Biochemist: The surface this nanobody covers is a patch of helices and neighbouring loops on a YdhG-like domain-containing protein.

The target sequence is: MTAAEVDAYIQAQPEPQRSTLEHLRSQILAVIPEAEQCISYAMPGFRVNGRVVAGFASYNKHIGYYPHSGQVFRMMMEDLSGYEVSEKGGGVKFPIDHAVPDALIEKLIAVRMAQAFPAG

The starting nanobody is: QVQLVESGGGLVQPGGSLRLSCAASGFTISSSLMTWVRQAPGKGPEWIAVILRTGEIVRTDSTKGRFTISRDNAKNTLYLQMTSLKPEDTALYYCAKGPNVRKGSGYRGPGTQVTVSS

Predicted structure:
């Protein structure tokens, strides 16, 4: 159901964004295979335990990646130093035409989940 | 096939130290993100630290750097070194394959009890 909506979003994108987003979805699901895929604010999102922990959107000149927490960017400043981070918009800009490293996606999700799911 | 077995828990006085072990079988520990989680009586699960496939560590601020996750790939074993233990650290500690802290999929161990009391 919600995975079909994310598929529809990706299939509607031009190349090279479509192929790059297909790969990005695979990178995210490799870390959180149990995530519920959804559409939130008109863009694909990945929900774990009721919270969206990753999302992306397609633009003409970049892919926007959204951890849904500004604290993630503060904690990962060095890791993201090669990318444009929009603190106001809550996202980081990724290239439309090649994948970012698996290790970066793994860390973005791990840091977000650390922030999102404290005890109690 | 996947099994995780924790050990090293016990009774310790405040200020003490413990090293917990998590012996893994059925998969190669370095091929997966690995997580330590604790659950105190009457509370939900709290993740403590994760070691990424790269060996990088992400940990919760709540332990203030007192707990260190590590792994020994040759022994296929995950560790949690705990120092300066406090009564509020009393909990069941368990390891998990992946970042998901919820019980149910068979990718968590049964846990080892840590009790911090005088």
């Amino acid at each position: 159901m919600t995975a079909a909506e994310v598929d529809a979003y990706i299939q509607a994108q031009p190349e090279p964004q479509r192929s790059t987003l297909e790969h990005l979805r695979s990178q995210i699901l490799a870390v959180i295979p149990e995530a519920e895929q959804c559409i939130s604010y008109a863009m694909p999102g990945f929900r774990v335990n009721g919270r969206v922990v990753a999302g992306f959107a397609s633009y003409n000149k970049h892919i926007g990646y959204y951890p849904h927490s500004g604290q993630v960017f503060r904690m990962m400043m060095e890791d993201l130093s090669g990318y444009e981070v929009s603190e106001k918009g809550g996202g980081v800009k990724f290239p439309i035409d090649h994948a970012v490293p698996d290790a970066l996606i793994e860390k973005l999700i791990a840091v977000r989940m650390a922030q999102a799911f404290p005890a109690g | 096939q996947v099994q995780l077995v924790e050990s090293g828990g016990g009774l310790v006085q405040p200020g003490g130290s413990l090293r917990l072990s998590c012996a893994a079988s059925g998969f190669t520990i370095s091929s997966s993100l690995m997580t330590w989680v604790r659950q105190a009586p009457g509370k939900g699960p709290e993740w403590i630290a994760v070691i990424l496939r790269t060996g990088e560590i992400v940990r919760t601020d709540s332990t203030k750097g007192r707990f260190t996750i590590s792994r020994d790939n040759a022994k296929n074993t995950l560790y949690l070194q705990m120092t300066s233990l406090k009564p509020e650290d009393t909990a069941l500690y368990y390891c998990a394959k992946g970042p998901n802290v919820r019980k149910g999929s068979g990718y968590r161990g049964p846990g080892t009890q840590v009790t911090v009391s005088s």

What holds them together?

Structural biologist: All structures and binding effects here are computed, not measured. Numbering runs sequentially along each chain, without an antibody scheme. The binder's CDR2 meets a target helix carrying E106 and K107, CDR3 reaches the loops around target E34 and N49, and the framework rests against target A114 and A119.

Biochemist: The first binder mutant is R53→N/T54→M, in CDR2. R53 makes a salt bridge and a backbone hydrogen bond with target E106, while T54 grazes target A103. What happens?

Structural biologist: The modelled interaction gets weaker, and no reliable pose emerges. Losing the positive charge beside E106 is a plausible cause, though the bulkier methionine may contribute. The starting design remains the current lead.

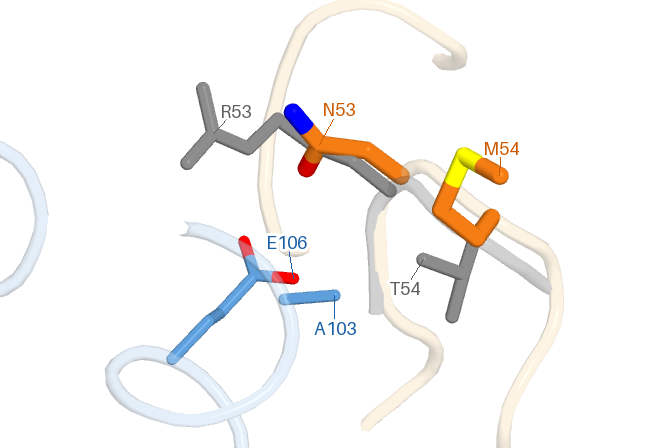
R53→N/T54→M overlaid on the earlier pose, with old side chains gray, new ones orange, and target A103 and E106 blue. Dashes in these pictures mark polar contacts in a single prediction; the description keeps to bonds found in a majority of the models.

Biochemist: And T54→N alone, at that light contact with target A103?

Structural biologist: This strengthens the modelled interaction and becomes the current lead. N54 still only brushes A103, so the contacts don't explain the gain.

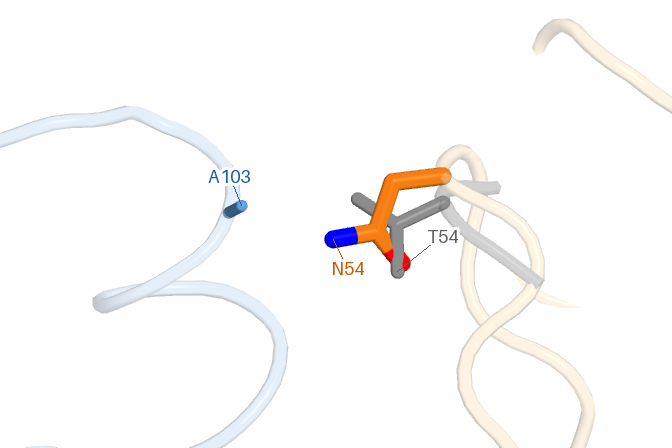
T54→N beside target A103.

Biochemist: Next is L33→H/R53→N. Binder L33, in CDR1, lies against target E106, the same residue that R53 pairs with.

Structural biologist: The modelled interaction is much weaker, and the binder cannot be placed with confidence. Two contacts with E106 change at once, which probably undermines the hold on that helix.

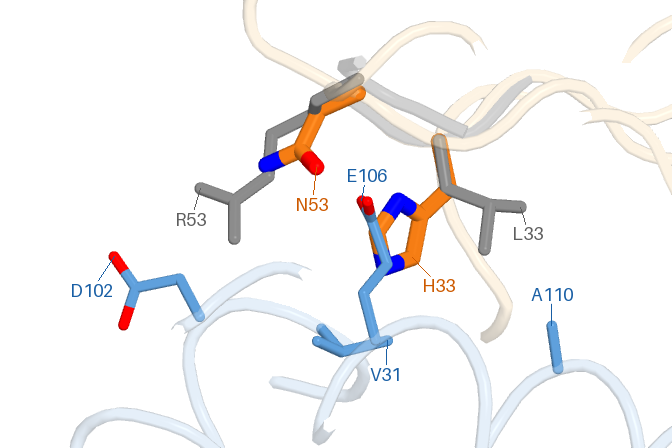
L33→H/R53→N overlaid on the earlier pose, near target V31, D102, E106 and A110.

Biochemist: What about R53→Y/N100→Y? R53 bridges to target E106. In the current lead, CDR3's N100 hydrogen-bonds to target E34 and N49 and touches V48.

Structural biologist: That weakens the modelled interaction greatly, leaving no dependable pose. Tyrosine cannot supply the salt bridge at 53 and may be too large at 100; either could be responsible.

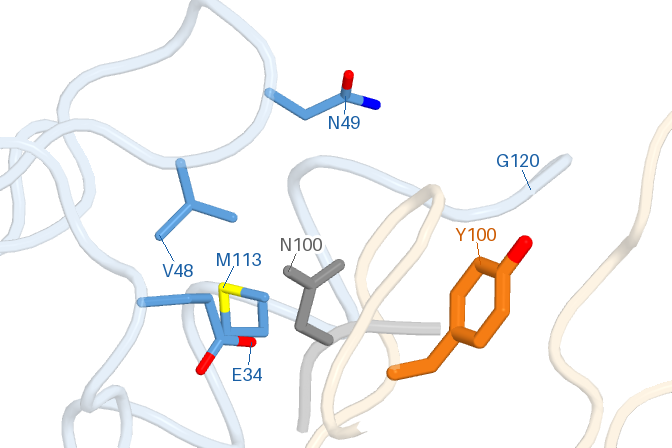
N100→Y among target E34, V48, N49 and M113.

Biochemist: L33→D changes only the leucine resting on target E106. How does it fare?

Structural biologist: The modelled interaction gets far weaker, with the pose unresolved. Aspartate removes a nonpolar surface and would put a negative charge next to a glutamate, so lost packing and repulsion are both likely.

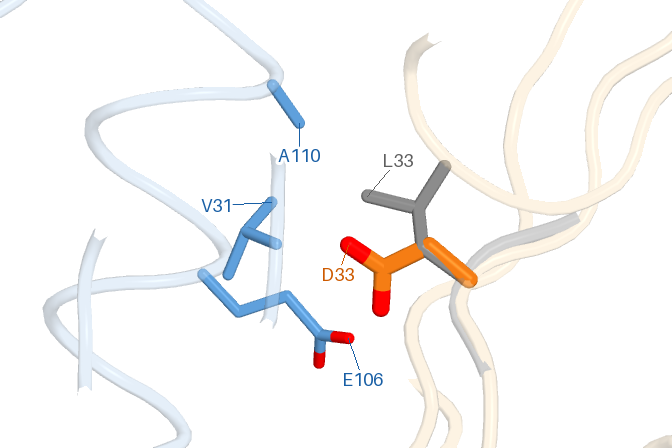
L33→D overlaid on the earlier pose, near target V31, E106 and A110.

Biochemist: Then comes N100→L/S105→D, in CDR3. N100 has its hydrogen bonds to target E34 and N49, whereas S105 has no consistent partner.

Structural biologist: The result is a much weaker modelled interaction. L100 lies against target M113 and F117 instead, and D105 finds no steady contact. Hydrophobic packing seems a poor substitute for those hydrogen bonds, although the added charge at 105 could also matter.

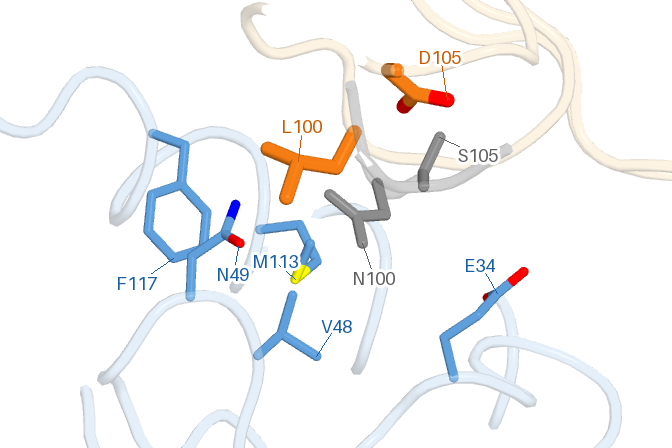
N100→L/S105→D with target E34, N49, M113 and F117.

Biochemist: How about L33→H/R53→Y/N100→P? That covers two contacts with target E106 and the bonds to target E34 and N49.

Structural biologist: The modelled interaction weakens sharply, and there is no trustworthy pose to inspect. Proline lacks asparagine's hydrogen-bonding side chain, but its effect can't be separated from the other two edits.

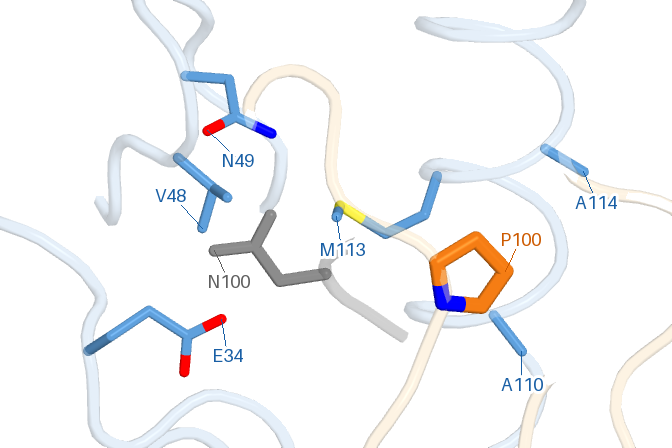
N100→P overlaid on the earlier pose, near target E34, V48, N49 and M113.

Biochemist: And L33→K/N100→S/R102→K? L33 touches target E106, N100 bonds to target E34 and N49, and CDR3's R102 leans on N49.

Structural biologist: Here the modelled interaction is far weaker, and the binder's placement is uncertain. A lysine near E106 looks attractive on paper, but any benefit is apparently outweighed by replacing the leucine or altering CDR3.

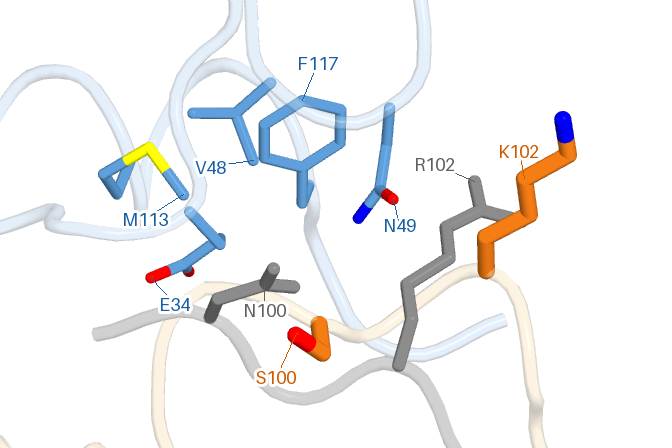
N100→S/R102→K near target E34, V48 and N49.

Biochemist: What does R53→K/P99→A do? R53 pairs with target E106, and P99 in CDR3 sits against target V31, I32 and M113.

Structural biologist: The modelled interaction gets stronger, and both edits join N54 in the current lead. K53 forms salt bridges with both target D102 and E106, while A99 makes a backbone-to-backbone hydrogen bond with target V31. Binder R102 gains a salt bridge to target E34, and binder V50 and V58 reach target A110. In exchange, binder N100 loses its two hydrogen bonds and W47 leaves target A114. Lysine preserves the charge and alanine has the backbone NH that proline lacks, so either edit could account for the gain.

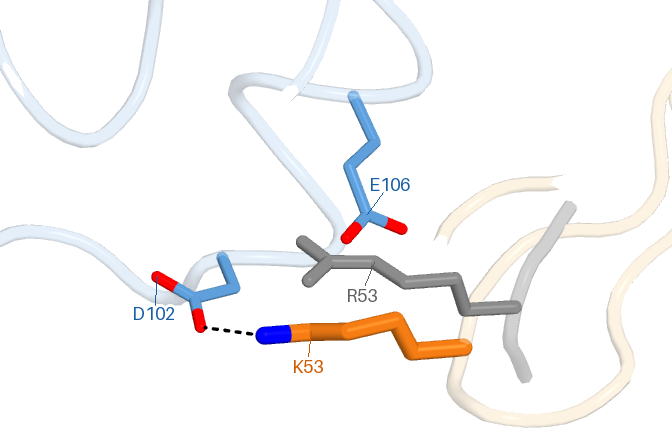
R53→K with target D102 and E106.

Biochemist: Now consider E56→D/R102→Y. CDR2's E56 forms a salt bridge with target K107 but also lies near the like-charged D79. R102 pairs with target E34.

Structural biologist: A far weaker modelled interaction follows, without a convincing pose. Both salt bridges may suffer, since aspartate has less reach and tyrosine has no positive charge.

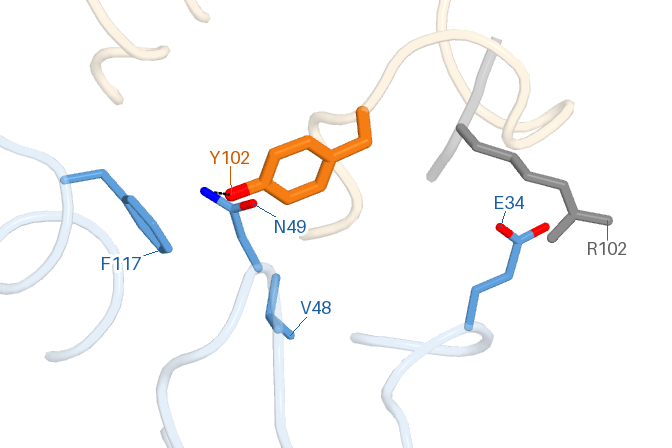
R102→Y near target E34, V48, N49 and F117.

Biochemist: What of L52→F/V101→T? L52 in CDR2 rests on target E106 and K107, and V101 in CDR3 skims target E34.

Structural biologist: These make the modelled interaction much weaker, and the pose is unreliable. Phenylalanine may crowd the helix, though the threonine can't be ruled out.

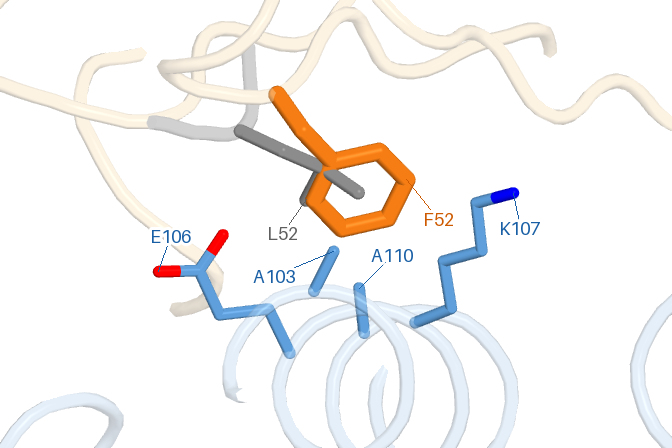
L52→F beside target A103, E106, K107 and A110.

Biochemist: Next, A99→P/N100→G. A99 has the backbone bond to target V31, and N100 now nestles against target I32, E34 and V48.

Structural biologist: The modelled interaction becomes far weaker. P99 touches I32 but loses the backbone bond, and G100 hardly reaches E34. Binder V101 settles against E34 and V48, yet the salt bridges to target D102 and E34 disappear, as does binder L33's contact with target E106. Changes in CDR3 seem to spread across the interface.

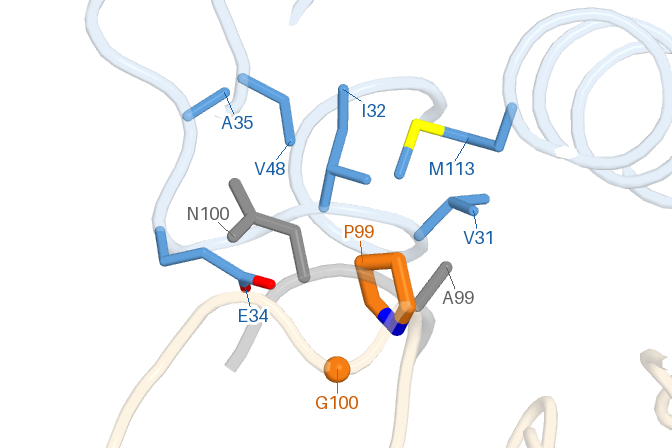
A99→P/N100→G with target V31, I32, E34 and V48.

Biochemist: S32→A alters a CDR1 residue with no persistent target contact. What is predicted?

Structural biologist: The modelled interaction is essentially unchanged, so the current lead keeps serine. A32 has no steady partner either, which may explain the tolerance, although binder W47 picks up target A110 and A114.

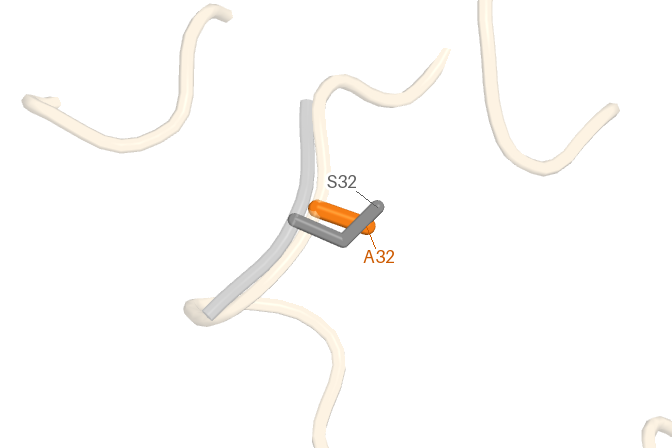
S32→A, with no target residue close enough to draw.

Biochemist: And L33→H/R102→K, where L33 meets target E106 and R102 has a salt bridge and backbone hydrogen bond with target E34?

Structural biologist: The modelled interaction weakens greatly, and no pose is well supported. Keeping the charge at 102 is not enough here: histidine may suit position 33 poorly, or lysine may miss arginine's geometry.

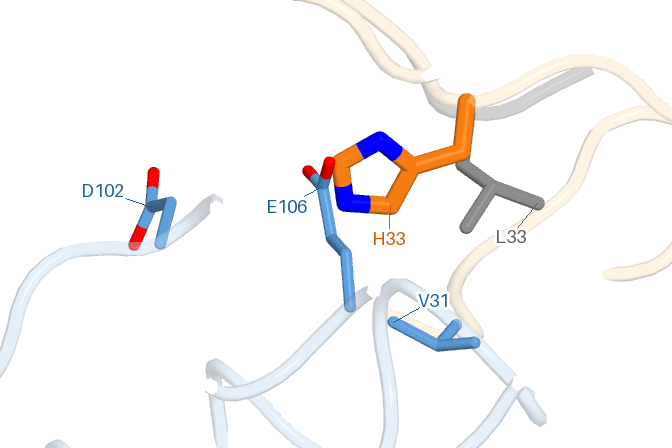
L33→H overlaid on the earlier pose, near target V31, D102 and E106.

Biochemist: How does T28→P/I29→V/V101→P fare? Neither CDR1 residue contacts the target consistently, and V101 only grazes target E34.

Structural biologist: It gives a stronger modelled interaction, and all three edits enter the current lead. P28 and V29 have no steady contacts, and P101 brushes target P33 and E34. Binder W47 gains packing against target V48, and A99 against target V31. The prolines may steady the loops, but no edit can be credited individually.

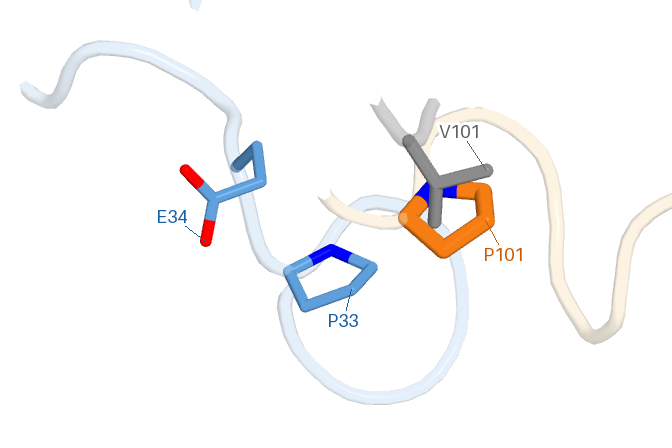
V101→P beside target P33 and E34.

Biochemist: Then A99→S/P101→V. A99 both touches and hydrogen-bonds to target V31, while P101 lightly meets target P33 and E34.

Structural biologist: The modelled interaction turns much weaker. S99 keeps the backbone bond but packs against target M113 instead of V31, and V101 has no stable contact. Binder W47 loses target V48 and N100 loses target I32, though V58 gains target K107. The backbone bond alone seems insufficient without the surrounding fit.

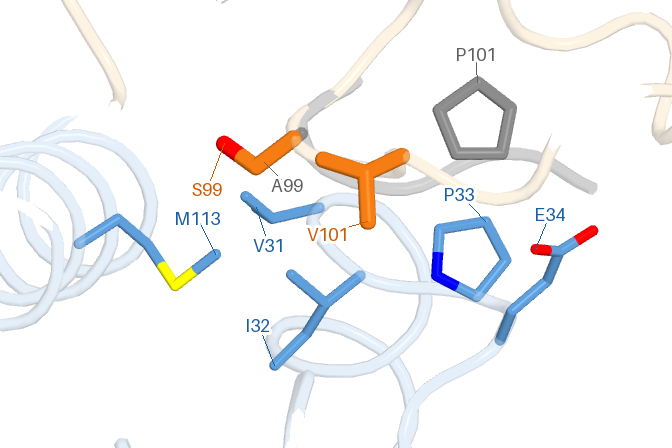
A99→S/P101→V with target V31, I32, P33, E34 and M113.

Biochemist: What about N100→D by itself? N100 lies against target I32 and E34 and hydrogen-bonds to the E34 backbone.

Structural biologist: The modelled interaction gets far weaker. D100 makes only glancing contacts, and binder W47 and A99 lose their packing on target V48 and V31, despite some new contacts elsewhere. Aspartate is about asparagine's size, so the likely trouble is its missing hydrogen-bond donor and its negative charge beside E34.

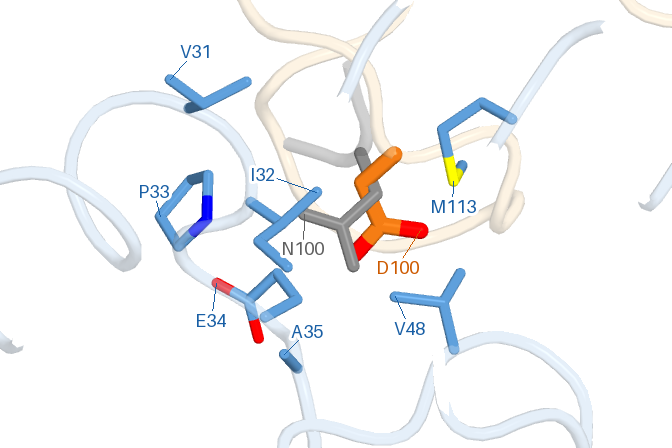
N100→D among target V31, I32, E34, A35 and V48.

Biochemist: And V50→L/L52→Q, in CDR2? V50 sits on target A110, and L52 on target E106 and K107.

Structural biologist: This mutant has a much weaker modelled interaction and no credible pose. Leucine may be too large at 50, or glutamine too polar at 52.

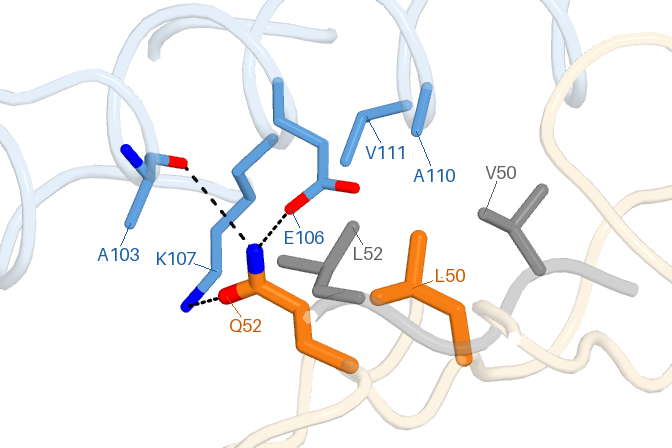
V50→L/L52→Q near target E106, K107, A110 and V111.

Biochemist: Which design comes out best overall?

Structural biologist: The current lead, carrying T28→P/I29→V/R53→K/T54→N/P99→A/V101→P. Its modelled interaction is far stronger than the starting design's, and its interface is predicted with confidence.

Its sequence is: QVQLVESGGGLVQPGGSLRLSCAASGFPVSSSLMTWVRQAPGKGPEWIAVILKNGEIVRTDSTKGRFTISRDNAKNTLYLQMTSLKPEDTALYYCAKGANPRKGSGYRGPGTQVTVSS

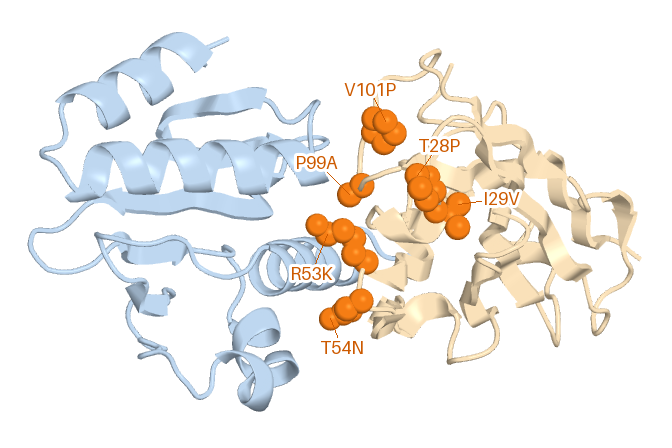
The final complex, with the target pale blue, the binder pale orange and side chains that differ from the start as orange spheres.

Biochemist: So what does this target want from a binder?

Structural biologist: The predictions favor complementary charges: binder K53 against target D102 and E106, R102 against target E34, and E56 against target K107. Along that helix from target E106 to V111, they favor aliphatic side chains at binder L33, V50, L52 and V58. Framework W47 covers target V48, M113 and F117, while E46 and S62 meet target A119.

In CDR3, the favored combination is a small alanine at 99 bonded to the target V31 backbone, a neutral amide at 100, and proline at 101. Asparagine is preferred at 54, for no reason the contacts reveal.

The clearest thing to avoid is aspartate at binder 33 or 100, each beside a target glutamate. The predictions also argue against removing the positive charge at 53 or 102, or adding bulk or polarity around 50 and 52, though that evidence comes only from combined edits.